The site on this IPT/TIG domain-containing protein from Chloroflexales posed a mixed chemical problem. A strand offered backbone hydrogen bonds, but among arginines that are costly to strip of water, and beside it lay a nonpolar patch of leucine, valine and tryptophan. A 63-residue minibinder had to meet both surfaces at once. The structures and binding effects described here, however plausible, were computed rather than measured.

Target sequence: MSRYPTDPNLQFLRGSRGGKVRRGYLAHYAFAPAAVANGSVLAATTLLDAVVQNLTQGFAHPDVPRCLSIKGNAAGIAGNVVITGVDANGFPLTETIALNGTTVVAGTLAFAKITKITLPVRTAAGNTVQVGVTNKLGLWHSLTWDSRLVTQFDGAADAGTLAIDDDEVTKNLFTPAGTLDGTKILRIVYVV

Starting binder: DDLDLSDPNLEVFKIPYKGKIFYFIVDKKESEYLYVYDENGRVIYSGKYSDDPEKIMKIVEAQ

Here is the predicted structure of the unmutated complex.
Amino acid sequence: MSRYPTDPNLQFLRGSRGGKVRRGYLAHYAFAPAAVANGSVLAATTLLDAVVQNLTQGFAHPDVPRCLSIKGNAAGIAGNVVITGVDANGFPLTETIALNGTTVVAGTLAFAKITKITLPVRTAAGNTVQVGVTNKLGLWHSLTWDSRLVTQFDGAADAGTLAIDDDEVTKNLFTPAGTLDGTKILRIVYVV
Amino acid sequence: DDLDLSDPNLEVFKIPYKGKIFYFIVDKKESEYLYVYDENGRVIYSGKYSDDPEKIMKIVEAQ
């Protein structure tokens, strides 16, 4: 078992026997992310009196891995929405997001698919909740550094921000500076 | 040049691309300073990654 890389192409550099060489690649993605929407995953759904709802159908998946959002229809709506699904690599993922009335509350984890939405009991009669998507797009890889080589939106450089997490793919999030509309192409190239 | 790959601040990525091998060497101490070597040991780029990342891609494509 080697304790150092044995790559003959690096013999000319000092310390090559003690250095670590990782296999990497250039990741290329081009896609047209859908617009931010508050109800695209789950349309406004009535909350029930003293009954927690566990929905296993009647919702859509996000178009690409991305953070979700929740929104109530009236001030004072409270309680936890629990999203159950999978990340970009197909591993189980759960996120709890607390309602704050009519305020759109964003999640922080990128979901690739949703398998269950758990809705809290109502605060008042007529309360509804919707689940949507944000503009925080999940990468398909965990990164150790900001390795972007190309970031283009609609054919021009995009000054968006990248959050990086070397352990959890769901926390590797690109937020474009441009406005997503489902037709403009985001092209991103980075080192993994 | 004076890179020492035993330096724990350096991370080396061996990257196959379009039938060639590139080495991306990241210096984590220097605000993500990057060196790109071809498979013959020639430096084809050096600089902070954030200065002009698309230039790096253009140079790699030109090899």
């Amino acid at each position: 078992m080697s304790r150092y890389p044995t790559d003959p192409n690096l013999q000319f550099l000092r310390g090559s026997r003690g250095g670590k060489v990782r296999r990497g690649y250039l990741a290329h993605y081009a896609f047209a992310p859908a617009a931010v929407a508050n109800g695209s995953v789950l349309a406004a759904t009535t909350l029930l009196d003293a009954v927690v709802q566990n929905l296993t159908q009647g919702f859509a998946h996000p178009d690409v891995p991305r953070c979700l959002s929740i929104k109530g229809n009236a001030a004072g709506i409270a309680g936890n929405v629990v999203i159950t699904g999978v990340d970009a690599n197909g591993f189980p993922l759960t996120e709890t997001i607390a309602l704050n009335g009519t305020t759109v509350v964003a999640g922080t984890l990128a979901f690739a698919k949703i398998t269950k939405i758990t809705l809290p009991v109502r605060t008042a009669a007529g309360n509804t909740v919707q689940v949507g998507v944000t503009n925080k797009l999940g990468l398909w890889h965990s990164l150790t550094w900001d390795s972007r080589l190309v970031t283009q939106f609609d054919g021009a450089a995009d000054a968006g921000t990248l959050a990086i997490d070397d352990d959890e793919v769901t926390k590797n999030l690109f937020t474009p500076a441009g406005t997503l509309d489902g037709t403009k192409i985001l092209r991103i190239v980075y080192v993994v | 040049d004076d890179l020492d790959l035993s330096d724990p601040n350096l991370e080396v990525f061996k990257i196959p691309y379009k039938g060639k091998i590139f080495y991306f060497i990241v210096d984590k101490k220097e605000s993500e300073y990057l060196y790109v070597y071809d498979e013959n040991g020639r430096v084809i780029y050096s600089g902070k990654y954030s200065d002009d990342p698309e230039k790096i891609m253009k140079i790699v494509e030109a090899q």

In the starting model, binder V12 and K14, on the first strand, hydrogen-bonded to the target backbone at R22 and G24. Binder F13, I15 and F24 gathered around target V191, while the binder's helix covered target L149. Each trial mutated the best design so far, called the reference.

## Trial 1: Loop, strand and helix

S6D+I15V+E54I gave a large predicted loss. Binder I15 had rested against target G24, Y25, L26 and V191, and helix residue E54 against target L149 and V150; the loop's S6 was peripheral. A shorter side chain at 15 may have underfilled the patch, but the variant could not be placed reliably.

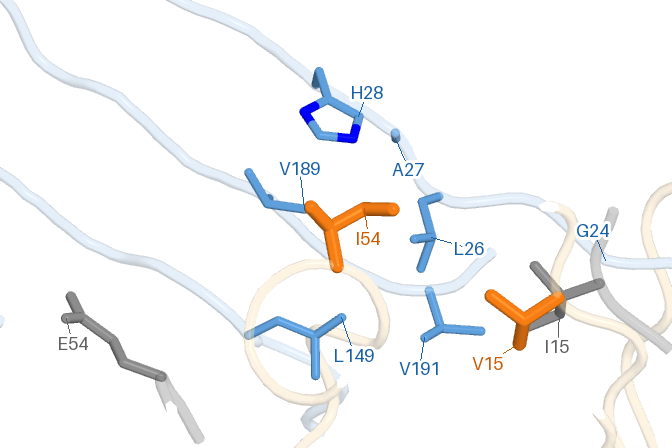
I15V+E54I, laid onto the reference pose near target L26, L149 and V191, with old side chains gray, new ones orange and target residues blue. In every panel, a dashed line is a polar contact in that particular model; the discussion ignores those that don't recur across predictions.

## Trial 2: A shorter acid and a bulkier loop

E11D+G41M was computed to be unfavorable, and its binding geometry was uncertain. Binder E11 had formed a salt bridge with target R22, which aspartate might reach less easily. Alternatively, methionine may have strained the loop where binder G41 had grazed target F12.

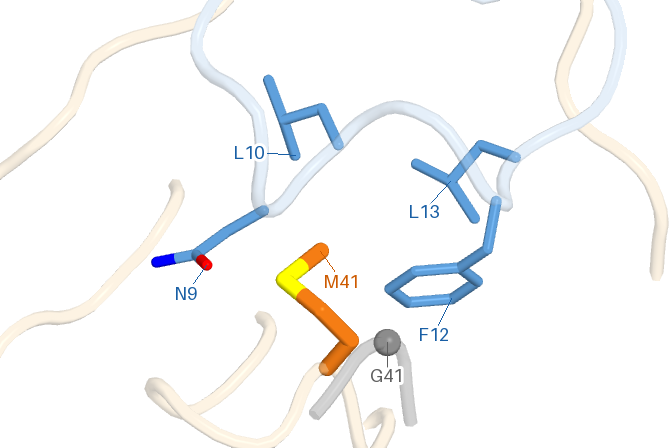
G41M beside target N9, L10, F12 and L13.

## Trial 3: Positions 11, 49 and 57

A large predicted loss followed E11V+Y49W+M57R. Valine removed the acid paired with target R22, tryptophan enlarged a loop residue lying along target W145 to S147, and arginine put charge where binder M57 had met target L26, L149 and V150. No dependable model emerged to distinguish these possible costs.

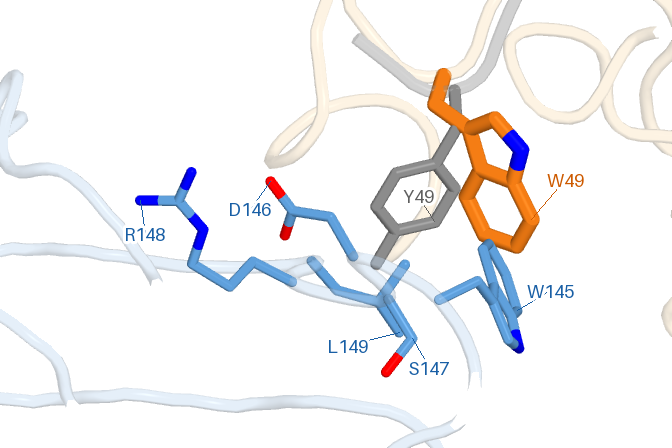
Y49W, laid onto the reference pose, along target W145 to L149.

## Trial 4: Polar groups at two phenylalanines

F13K+F24Y was computed to be strongly unfavorable, leaving the binder's placement unresolved. Both strand phenylalanines had touched target V191, the first also reaching target W145 and V192 and the second target L149. An amine and a hydroxyl would probably pay to shed water in such nonpolar surroundings.

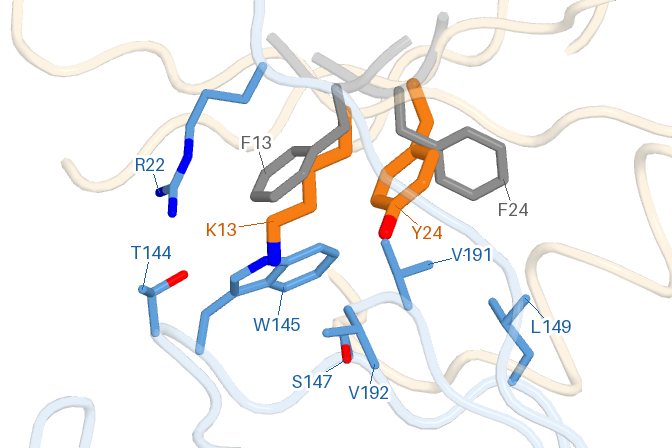
F13K+F24Y, superimposed on the reference pose, with target W145, L149 and V191.

## Trial 5: Along the first strand

F13M+K14T+Y17H produced a predicted loss. It removed the ring next to target W145, the lysine paired with target D7, and the tyrosine against target L26 and H28. Without a trustworthy model of the new complex, no single mutation could be blamed.

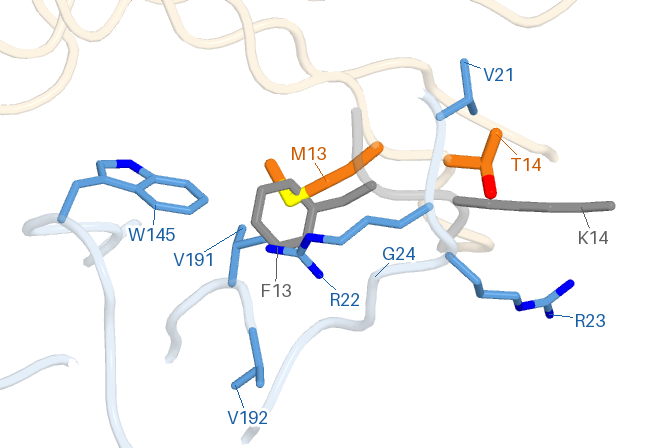
F13M+K14T near target R22, G24, W145 and V191.

## Trial 6: The amino-terminal loop

For L3D+S6Y, the result was a predicted loss, with no well-defined pose. Binder L3 had only brushed target L13 and R14, and binder S6 had skimmed target R14, G15 and G19. Such faint contacts did not explain the outcome.

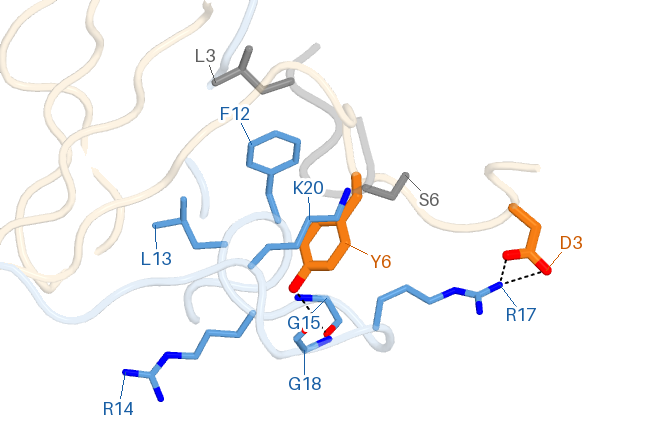
L3D+S6Y near target L13, R14, G15 and R17.

## Trial 7: A trimmed side chain and a reversed charge

V12A+K14E brought a large predicted gain and became the reference. Binder A12 kept valine's contact with target V21, and both positions retained their backbone hydrogen bonds. Binder residue 14 exchanged a salt bridge with target D7 for one with target R17. The pose shifted, moving binder L5 off target L10 and L13 and bringing binder Y23 onto that L13.

An acid plausibly suited this arginine-rich stretch, and alanine may have let the strands settle together, but neither mutation was tested alone.

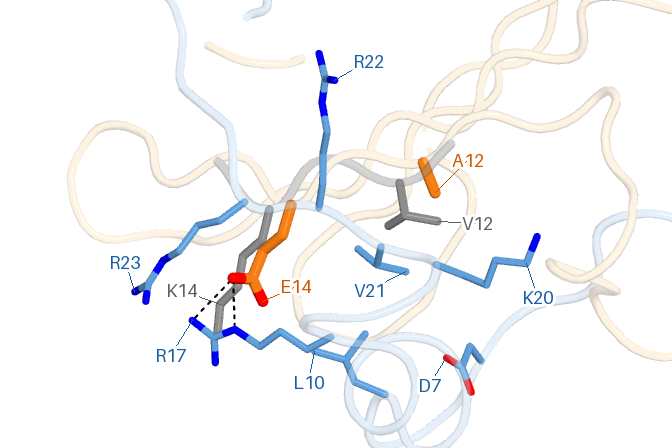
V12A+K14E with target D7, R17, V21 and R22.

## Trial 8: Enlarging two small residues

A12I+G41K was computed to be highly unfavorable, and no reliable pose was found. Isoleucine may have crowded target V21 where binder A12 had fitted. Binder G41 had by then gained a backbone hydrogen bond with target D7, possibly through a loop shape that lysine adopts poorly.

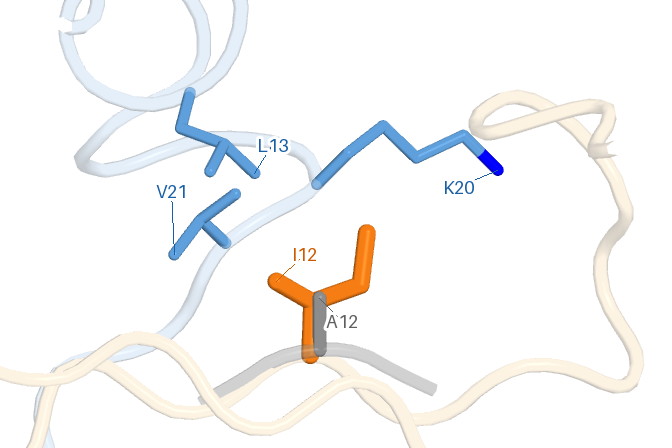
A12I, laid onto the reference pose, near target L13, K20 and V21.

## Trial 9: Positions 11, 13 and 56

E11K+F13M+I56L led to a large predicted loss. Binder E11 had engaged target R22 and T144, so lysine probably introduced repulsion from the arginine. The other mutations reshaped side chains that had touched target V191 and L149, respectively. The new contacts could not be established.

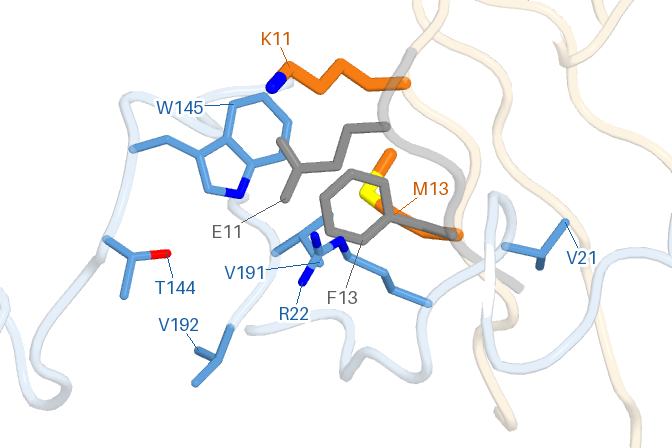
E11K+F13M with target R22, T144, W145 and V191.

## Trial 10: Two tyrosines and a helix residue

The predicted loss from Y17F+Y35R+I56S was large. In a shifted pose, binder F17 kept target L26 but lost target H28. On the third strand, binder R35 gave up tyrosine's contact with target Y4, and binder S56 no longer reached target L149. Thinner packing at these places was a likely cause.

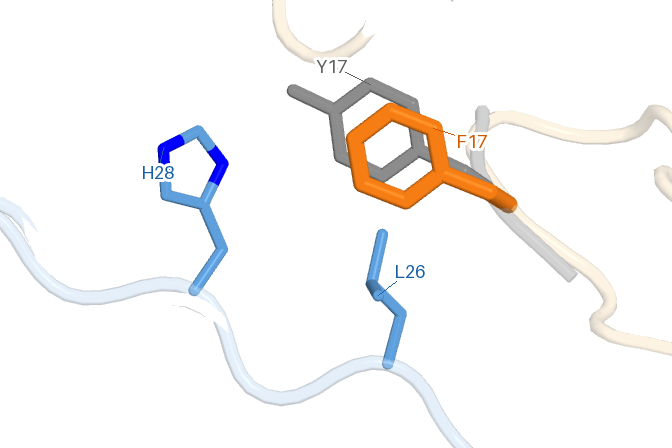
Y17F beside target L26 and H28, with the reference binder laid onto the new pose.

## Trial 11: Two beta-branched side chains

E11T+M57I was computed to be strongly unfavorable. Binder T11 touched target W145 instead of pairing with target R22, while binder I57 left target L26, L149 and V150 for target R187. As the pose shifted, binder F24 and V26 also lost nonpolar contacts. The longer, flexible originals apparently reached partners that these replacements could not.

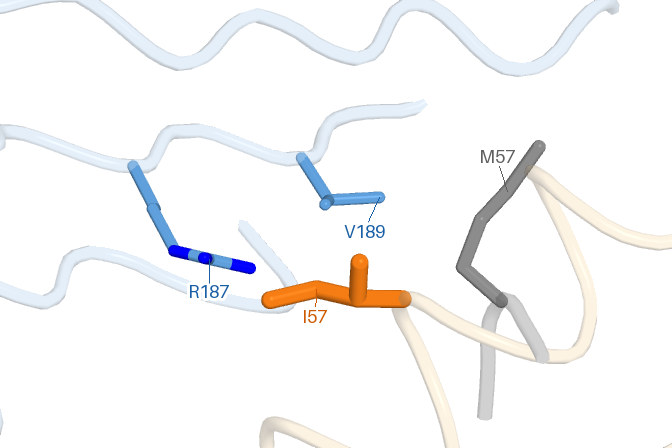
M57I near target R187 and V189, with the reference binder overlaid on the new pose.

## Trial 12: Exchanges among nonpolar residues

L5V+F24M incurred a large predicted loss and yielded no credible arrangement of the complex. Binder L5 had lain against target F12 and K20, and binder F24 against target L149 and V191. Both replacements were nonpolar, suggesting that shape mattered at one position or both.

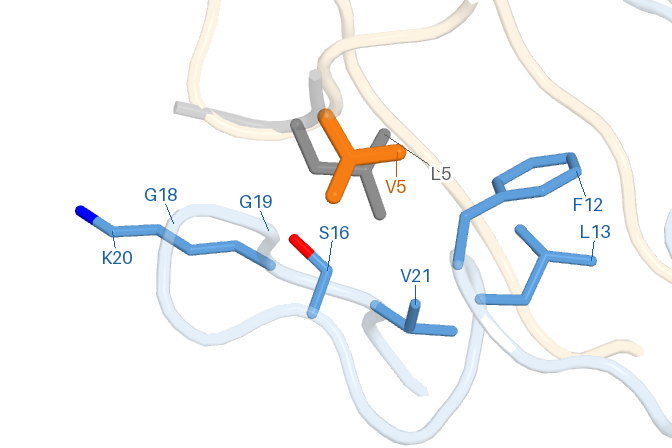
L5V among target F12, L13, K20 and V21.

## Trial 13: An isoleucine and two arginines

F13I+E32R+Y35R was computed to be favorable and was carried forward. Binder I13 retained target R22 and V191 but released target W145 and V192. On the third strand, binder R32 only grazed W145 and binder R35 lost target Y4, but the unmutated binder Y33 now met W145 and hydrogen-bonded to the backbone of target S147.

Recruiting that tyrosine may have outweighed the lost contacts. Y35R had also appeared in trial 10, so it did not decide the outcome by itself.

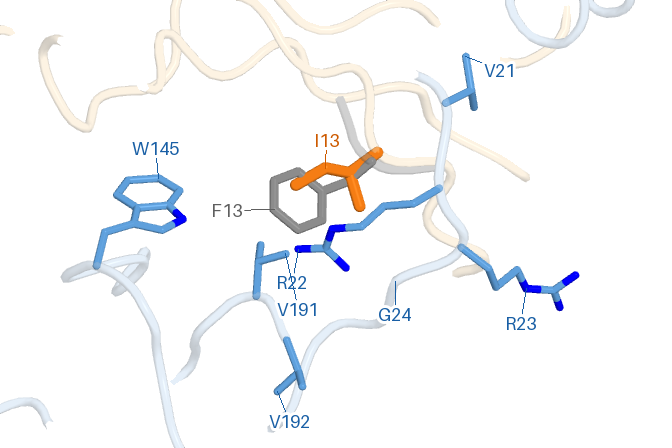
F13I with target R22, W145, V191 and V192.

## Trial 14: Positions 14, 31 and 53

E14I+S31N+P53L caused a large predicted loss. The binder adopted a different pose, in which its I14 touched target W145 and V191 but lacked glutamate's backbone hydrogen bond to target G24. Binder residue 53 moved from target L149 to target N9 and L10, and binder residue 31 lost its faint contact with W145. The added nonpolar surface may have encouraged a poorer alignment.

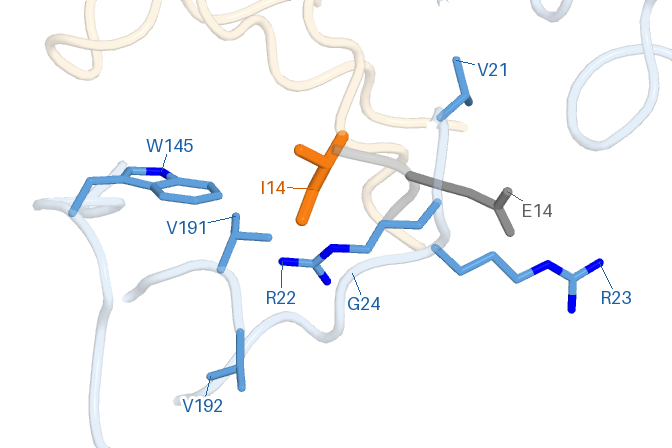
E14I near target R22, G24, W145 and V191.

## Trial 15: Charges on strand and helix

With S31K+K55E came a predicted gain and a new reference. Binder K31 lay against target W145, which serine had scarcely reached, and binder F24 regained target V191. Lysine's long, positively tipped chain can suit an indole ring. Binder residue 55 had no stable target contact before or after, although an indirect contribution remained possible.

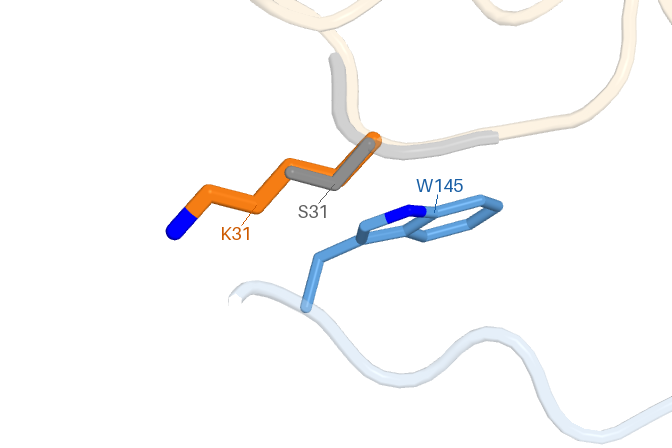
S31K beside target W145.

## Trial 16: Two added hydroxyls

L5Y+A12S was computed to be roughly neutral, and the reference stood. Binder Y5 gave up leucine's packing against target N9, F12 and L13. Binder S12 lost target V21 but added a backbone hydrogen bond with target K20, which may have offset some of the contacts lost here and elsewhere.

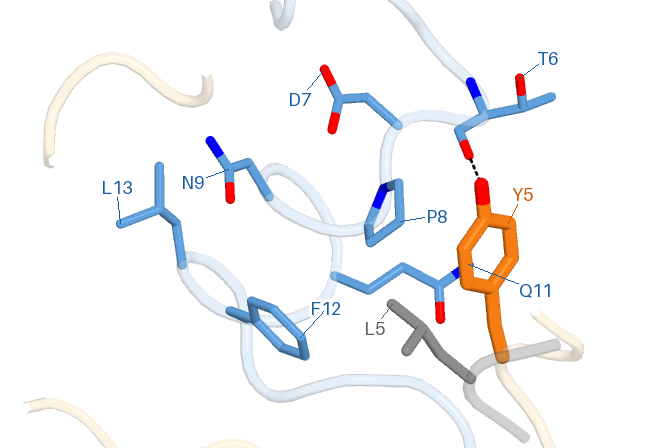
L5Y with target N9, F12 and L13.

## What the target asked of a binder

The best design came from trial 15. It carried V12A+F13I+K14E+S31K+E32R+Y35R+K55E and showed a large predicted gain over the start, with a confidently modelled interface.

Final binder: DDLDLSDPNLEAIEIPYKGKIFYFIVDKKEKRYLRVYDENGRVIYSGKYSDDPEEIMKIVEAQ

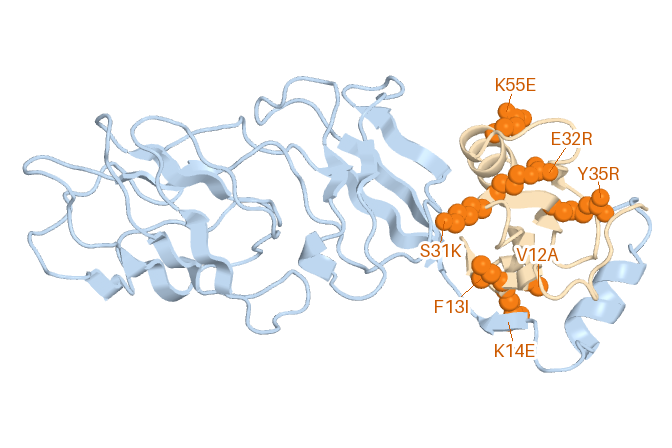
The final complex, with the target pale blue, the binder pale orange and side chains that differ from the start as orange spheres.

The predictions favored a binder strand paired with the backbone of target R22 and G24. Along it, they preferred glutamate at 11 to meet R22, a small residue at 12, and isoleucine or phenylalanine at 13. Glutamate at 14 paired with target R17 in one model and target R23 in the final one, suggesting a general fit to the basic surroundings.

They also favored nonpolar cover for target L26, L149 and V191, supplied by binder I15, Y17, F24, P53, I56 and M57, with binder E54 hydrogen-bonded to the backbone of L149. Binder V26, K31 and Y33 flanked target W145, while binder Y23 and Y37 covered the target helix around L13.

Because every trial combined mutations, the warnings were inferences. The predictions argued against shortening or removing the acid at binder position 11, adding bulk at 12, placing a hydrophobe at 14, and putting polar groups or differently shaped side chains at 24, 56 and 57.